# Nanobody replacements against a bacterial SUI1 domain protein

The target is a bacterial SUI1 domain-containing protein.

Target sequence: MRQESYKKQVPQGTQVYSTDPDPLPPPAAPDPGPPPKQQTARIWRDSKRRKGKTVTVIGGLQHDPATFEELLKTLKKSLGAGGTFKDGEIEIQGDHREAISAFFLKLGYKVKAVGG

Starting nanobody: QVQLVESGGGVVQTGDSLMLSCTVSGHTFIIVILGWFRQTPRKQREFVAAIRLIPVSTIYGNSVKGRFTVSRDNAKNMVYLRMNSLKPEDTAVYFCAVQGDGTLDPRVPENYDYWGQGTQVTVSS

A model of the two together, with the target as the first chain:
Amino acid sequence: MRQESYKKQVPQGTQVYSTDPDPLPPPAAPDPGPPPKQQTARIWRDSKRRKGKTVTVIGGLQHDPATFEELLKTLKKSLGAGGTFKDGEIEIQGDHREAISAFFLKLGYKVKAVGG
Amino acid sequence: QVQLVESGGGVVQTGDSLMLSCTVSGHTFIIVILGWFRQTPRKQREFVAAIRLIPVSTIYGNSVKGRFTVSRDNAKNMVYLRMNSLKPEDTAVYFCAVQGDGTLDPRVPENYDYWGQGTQVTVSS
């Protein structure tokens, strides 16, 4: 009679091999960071960084890179506008402050307009 | 307008798995949450599961937690409900629904803006 959980962290299996096929379950869902209600999207217009062309900038968010990528992709598609993410901020071409504010409010974020 | 079509329902045995799909079309409406509900005759609609599309998160009803999984296919505007370890109690018409306001409780049917017509799932003993 053996008491050894030979593959010690595997408590109840009668099989103790590491030769099992790779784990079946899909990877855990991404961790997007704090929920929207705990964050404030800071939104402003900027004309200086793109040779005078207006962009709308979104900052102040805390997410993993995959969530930022999805936010950027969704905004670009929703607004029909170009955009990029860098230095912790999302830029969307054009002045879309009102639409972007509504978008983040509908997602449950707090929103703060910053300057004009 | 938004149209929702459920598919994948059918008759299965206790212990089986089944996957339902919800296909969403007519995208002038920004969808924030997709929910699954179920209904049997003479009972109110019961919350089953929901997925917030961005940021991604999921919520499950107590009776299905650990057995059901909701997921989405980003490219095809489809959301899935995978139902494992089915029981006769899971027999119902399953509906998908969507809402555009992420501040509202996803477990409350009245918060949803558009509903599918439902698909029957029957689990035999």
């Amino acid at each position: 009679m053996r008491q050894e959980s030979y593959k010690k962290q595997v408590p109840q299996g009668t099989q103790v091999y590491s030769t099992d096929p790779d784990p079946l379950p899909p990877p855990a869902a991404p961790d997007p960071g704090p929920p929207p209600k705990q964050q404030t999207a800071r939104i402003w217009r900027d004309s200086k960084r793109r040779k005078g062309k207006t962009v709308t900038v979104i900052g102040g968010l805390q997410h993993d890179p995959a969530t930022f990528e999805e936010l950027l992709k969704t905004l670009k598609k929703s607004l029909g506008a170009g955009g990029t993410f860098k230095d912790g901020e999302i830029e969307i071409q054009g002045d879309h402050r009102e639409a972007i504010s509504a978008f983040f409010l509908k997602l449950g974020y707090k929103v703060k307009a910053v300057g004009g | 307008q938004v149209q929702l079509v459920e598919s994948g329902g059918g008759v299965v045995q206790t212990g089986d798995s089944l996957m339902l799909s919800c296909t969403v079309s007519g995208h002038t409406f920004i969808i924030v949450i997709l929910g699954w509900f179920r209904q049997t005759p003479r009972k109110q609609r019961e919350f089953v599961a929901a997925i917030r599309l961005i940021p991604v998160s999921t919520i499950y009803g107590n009776s299905v937690k650990g057995r059901f999984t909701v997921s989405r296919d980003n490219a095809k505007n489809m959301v899935y409900l995978r139902m494992n370890s089915l029981k006769p109690e899971d027999t119902a018409v399953y509906f998908c629904a969507v809402q555009g306001d992420g501040t509202l409780d996803p477990r409350v049917p009245e918060n949803y803006d558009y509903w599918g017509q439902g698909t029957q799932v029957t689990v035999s003993s």

The site combines a helical surface, including the target's Glu70, Leu71, Phe103, Lys106 and Leu107, with loops carrying Pro32, Pro36 and His63. Numbering runs sequentially along each chain, without an antibody scheme. All structures and effects below are model predictions, untested by experiment.

Every replacement is in the nanobody. Each mutant is built from and compared with the template, the best design so far.

## V32A and G100K

Val32 in CDR1 packs against the target's Leu107, and Gly100 in CDR3 grazes its Lys106. The pair is predicted to destabilize the complex severely, and no reliable pose emerges. Alanine may cover the leucine poorly, or the new lysine may repel Lys106.

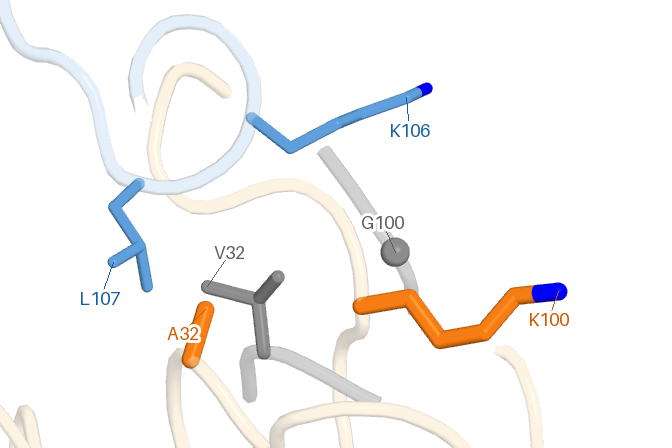
V32A and G100K beside target Lys106 and Leu107, with old side chains gray, new ones orange and target residues blue. In every panel, a dashed line is a polar contact in that particular model; the text counts only contacts that most of the models share.

## V32I and T103M

Val32 rests on target Leu107, while Thr103 in CDR3 lightly brushes target Leu105, Lys106 and Gly108. This mutant is predicted to be very harmful. Ile32 still meets Leu107 and Met103 makes only glancing contact, but the nanobody shifts. Its Val56 reaches target Ala66 and Thr67, while its Arg52 and Gly102 lose hydrogen bonds to the target backbone, a plausible cost.

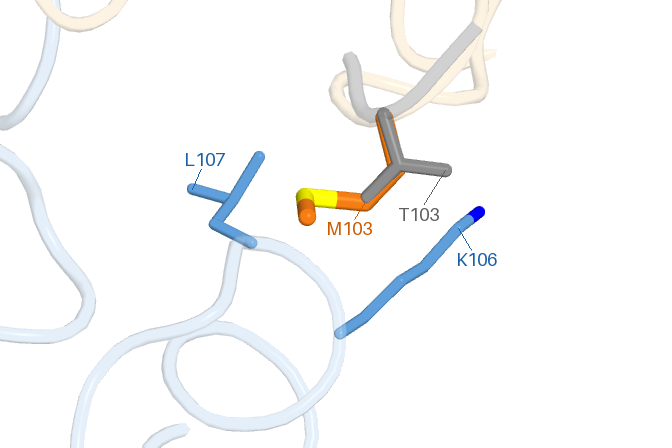
T103M near target Lys106 and Leu107, with the template overlaid on the new pose.

## I54R and T103L

Ile54 in CDR2 lies against target Glu70, Leu71 and Leu107; Thr103 is peripheral. Together the replacements are predicted to destabilize the complex strongly. No dependable pose remains, perhaps because arginine brings a charge between the leucines, although Leu103 may contribute.

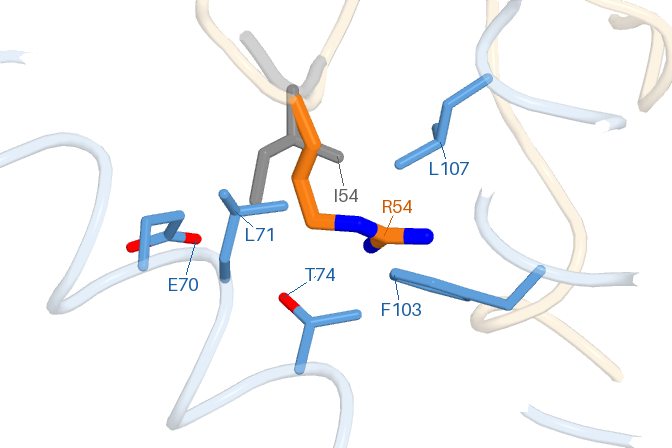
I54R overlaid on the template pose, among target Glu70, Leu71 and Leu107.

## V32I and D101E

Val32 contacts target Leu107, and Asp101 in CDR3 just reaches target Lys106. Lengthening both is predicted to be highly harmful. Ile32 and Glu101 pack on those same partners, but the pose moves and Arg52 loses its hydrogen bond to the Leu107 backbone. Both Ile32 mutants lose this bond, suggesting little spare room there.

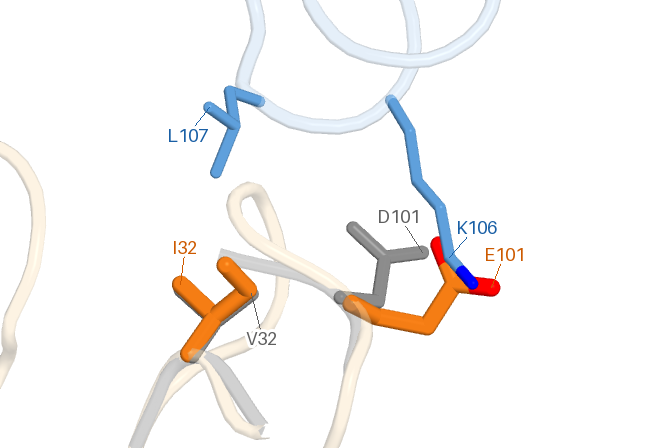
V32I and D101E by target Lys106 and Leu107, with the template overlaid on the new pose.

## I30F and D101T

Ile30 in CDR1 packs on target Phe103, and Asp101 skims target Lys106. The prediction is strong destabilization, with no trustworthy pose. The ring may be too bulky, but its effect cannot be separated from that of Thr101.

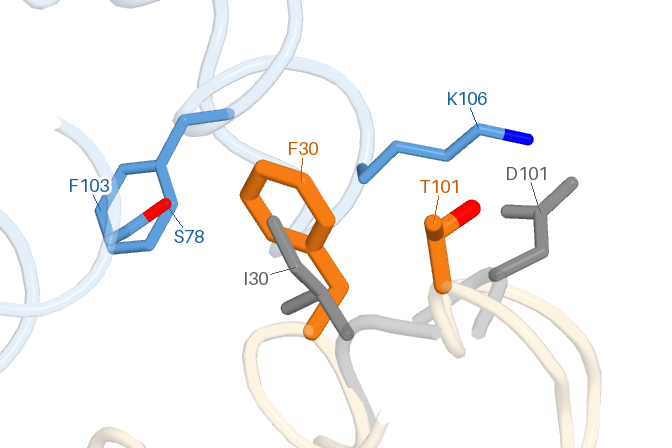
I30F and D101T overlaid on the template pose, near target Phe103 and Lys106.

## G102S

Gly102 in CDR3 forms a backbone-to-backbone hydrogen bond with target Lys106. Serine alone is predicted to be very harmful. It keeps that bond and adds others to the backbone of target Lys106, Leu107 and Gly108, yet the pose shifts and the nanobody's Pro55 leaves target Pro32. The loop may need glycine's small size or flexibility.

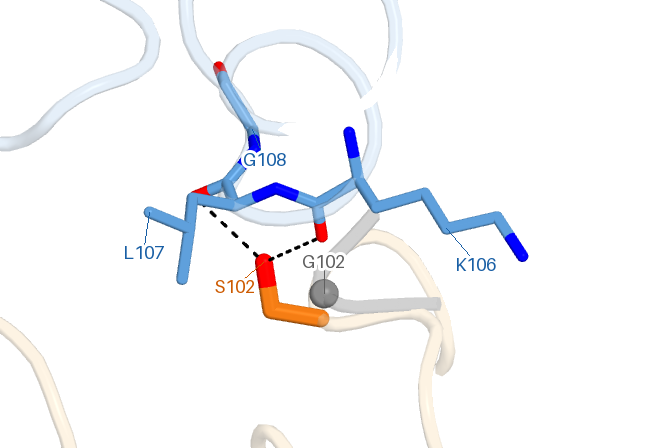
G102S beside target Lys106, Leu107 and Gly108.

## R52F and G102V

Arg52 in CDR2 and Gly102 hydrogen-bond to the backbone of target Leu107 and Lys106, respectively. These replacements are predicted to destabilize the complex greatly, leaving no credible pose. Phenylalanine cannot donate arginine's bond, and valine probably crowds the loop.

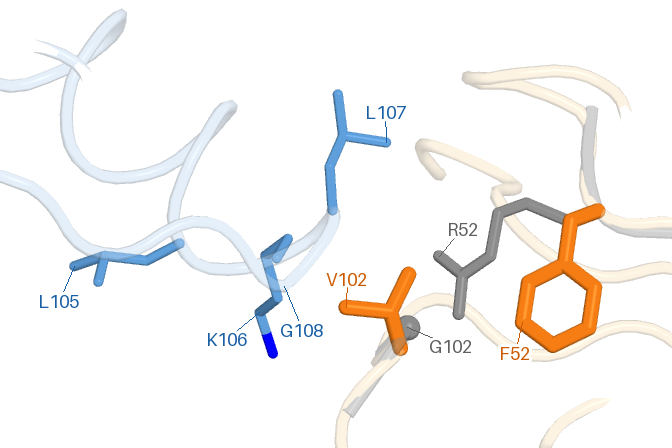
R52F and G102V overlaid on the template pose, near target Leu105 through Gly108.

## F29T and L53R

Neither Phe29 in CDR1 nor Leu53 in CDR2 touches the target consistently. The pair is predicted to stabilize the complex and becomes the template. In a shifted pose, Thr29 packs on target Thr74 and Lys77, and Arg53 forms a salt bridge with target Glu70. Polar side chains seem to suit this helix face, though either could account for the gain.

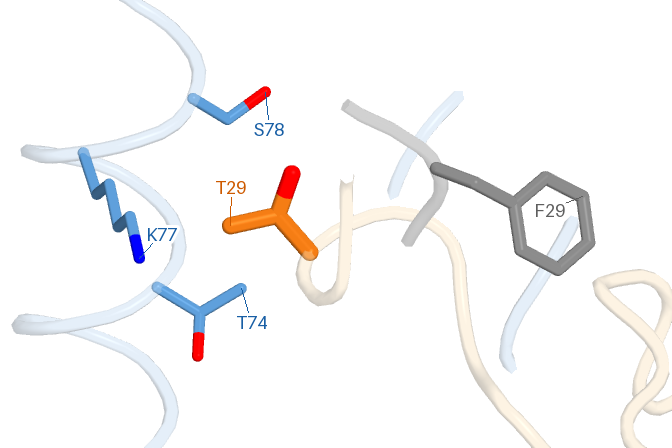
F29T near target Thr74, Lys77 and Ser78, with the previous template overlaid on the new pose.

## P55Y and V56P

In CDR2, Pro55 sits against target Pro32, Pro36 and His63, while Val56 grazes Pro32. This mutant is predicted to be helpful and is carried forward. Tyr55 keeps those partners, extends over target Pro34 and Pro35, and hydrogen-bonds to the Gly33 backbone; Pro56 packs on Pro32. Aromatic rings stack well on prolines, which may explain the benefit. As the pose adjusts, Arg53 loses its salt bridge, Ile54 regains target Leu107, and framework Asn74 meets target Glu70.

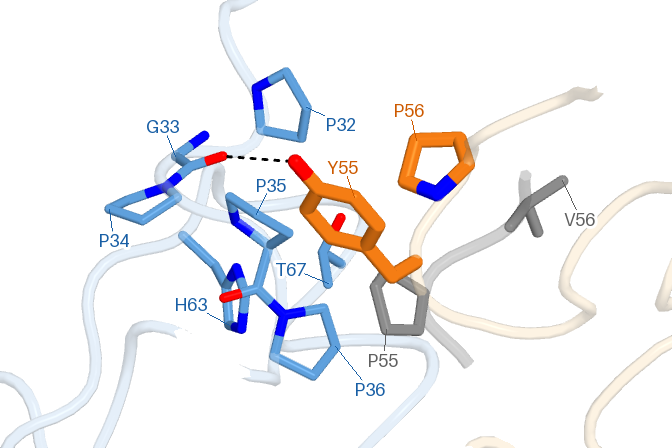
P55Y and V56P beside target Pro32 through Pro36 and His63.

## R107S

The nanobody's Arg107, in CDR3, has no lasting target contact. Serine is predicted to stabilize the complex and joins the template. It has no lasting contact either, so the contacts leave the gain unexplained.

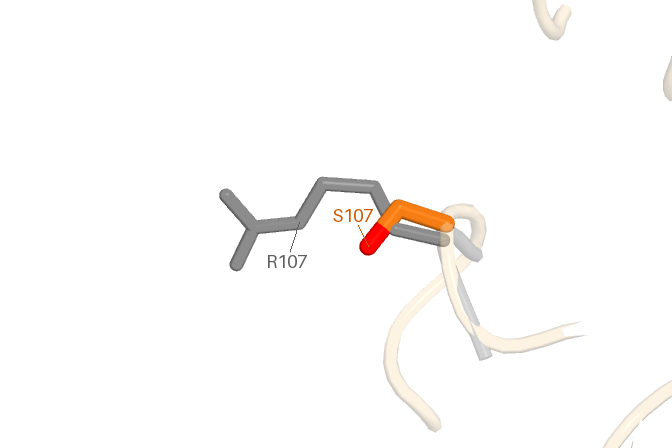
R107S, with no target residue close enough to draw.

## R53D and G102P

Arg53 now hydrogen-bonds to target Thr74, and Gly102 still bonds to target Lys106. The combination is predicted to be severely harmful, and no pose is convincing. Aspartate may repel target Glu70, while proline restricts the backbone and lacks an amide hydrogen.

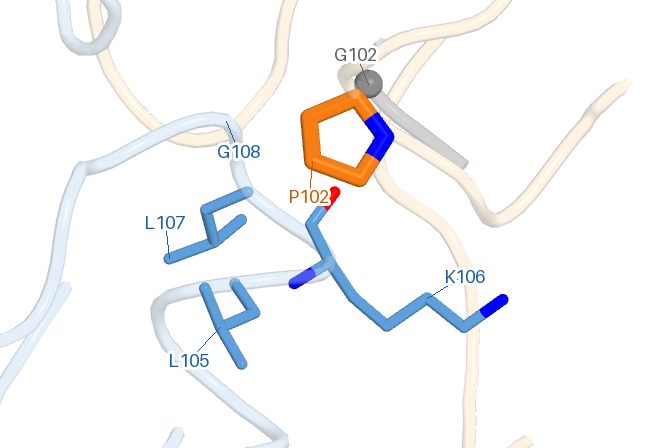
G102P overlaid on the template pose, near target Leu105 through Gly108.

## G100N and D101N

Gly100 brushes target Lys106, with which Asp101 now packs and forms a salt bridge. The asparagines are predicted to be harmless but bring no clear gain, so the template stays. Asn100 grazes the lysine and Asn101 keeps the packing, suggesting that the charge pair is dispensable here.

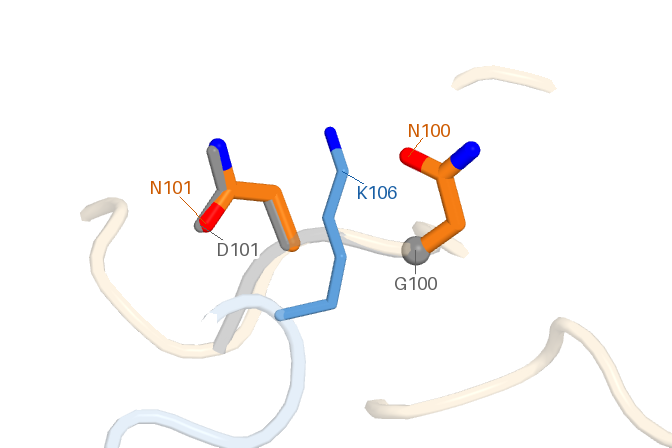
G100N and D101N beside target Lys106, with the template overlaid on the new pose.

## I54M and G102M

Ile54 nestles among target Glu70, Leu71, Thr74 and Leu107, and Gly102 holds its backbone bond to Lys106. The methionines are predicted to destabilize the complex sharply, giving no reliable pose. Losing glycine may suffice, so methionine's fit at 54 remains uncertain.

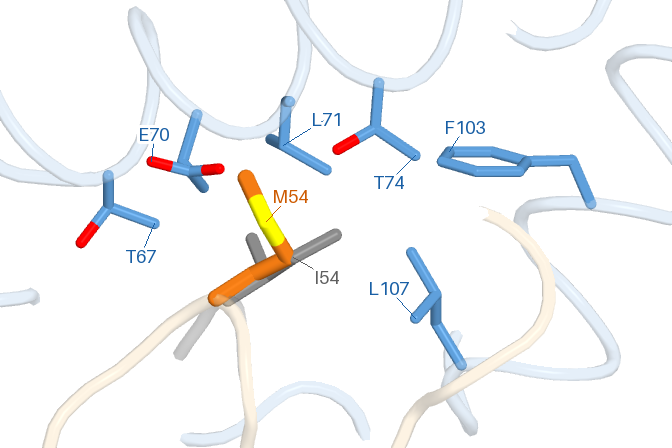
I54M overlaid on the template pose, among target Glu70, Leu71, Thr74 and Leu107.

## R53N and Y55W

Arg53 bonds to target Thr74, while Tyr55 covers the target's proline-rich loop and His63. This pair is predicted to be very harmful. Asn53 only skims target Glu70, and Trp55 keeps the prolines but loses His63. The nanobody moves, bringing Ile30 onto target Ser78 and Phe103 but pulling Thr29 off Thr74 and Lys77. The larger ring or the shorter Asn53 could be responsible.

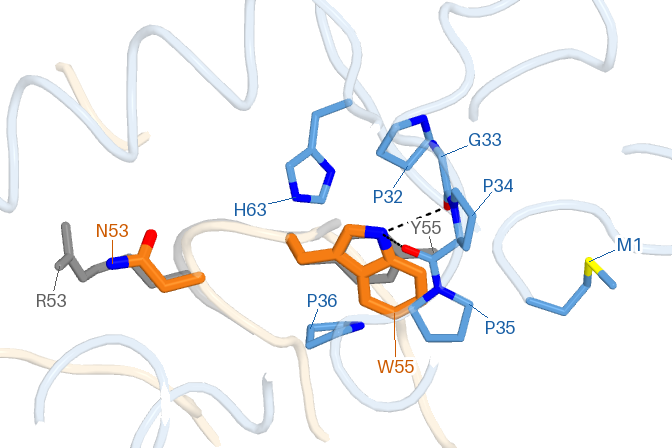
R53N and Y55W with target Pro32 through Pro36 and His63, the template overlaid on the new pose.

## Y55F and D101A

Tyr55 packs on the target's prolines and bonds to its Gly33 backbone; Asp101 pairs with target Lys106. Strong destabilization is predicted, with no dependable pose. Phenylalanine lacks the hydroxyl for that bond, and alanine may offer Lys106 too little packing.

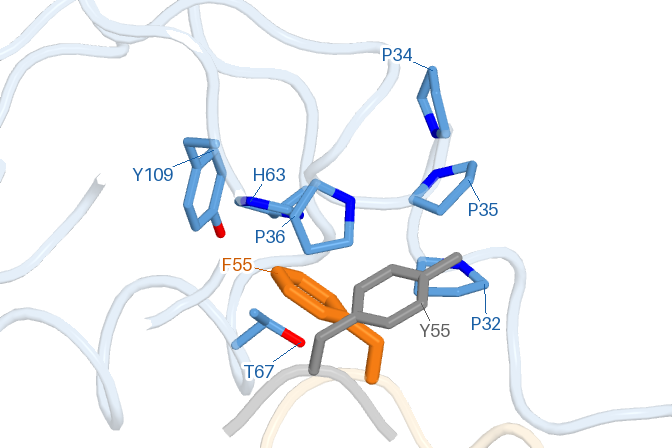
Y55F beside target Pro32, Pro34, Pro35, Pro36 and His63.

## The resulting design

The best design carries F29T, L53R, P55Y, V56P and R107S. It is predicted to form a far more stable complex than the starting nanobody, with a confidently modelled interface.

Final nanobody: QVQLVESGGGVVQTGDSLMLSCTVSGHTTIIVILGWFRQTPRKQREFVAAIRRIYPSTIYGNSVKGRFTVSRDNAKNMVYLRMNSLKPEDTAVYFCAVQGDGTLDPSVPENYDYWGQGTQVTVSS

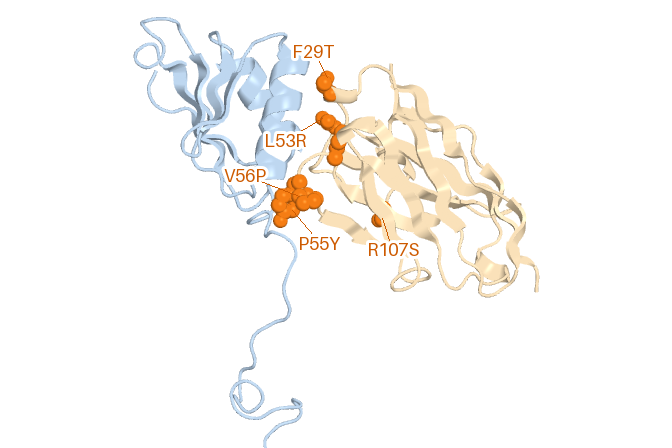
The final complex, with the target pale blue, the nanobody pale orange and replaced side chains as orange spheres.

## What this target wants

The predictions favor compact hydrophobic side chains, Val32 and Ile54, against target Leu107, with Arg52 and Gly102 hydrogen-bonding to the target backbone at Leu107 and Lys106. They favor polar Thr29 and Arg53 by target Thr74, and Tyr55 with Pro56 on the proline-rich loop. At nanobody position 101, aspartate or asparagine can pack on target Lys106, and serine is preferred to arginine at nanobody position 107, away from the interface.

The clearest thing to avoid is replacing Gly102, even when that adds hydrogen bonds. Resizing Val32, charging position 54, enlarging Thr103, and replacing Arg52, Arg53 or Tyr55 also look risky, although each is seen only alongside another replacement.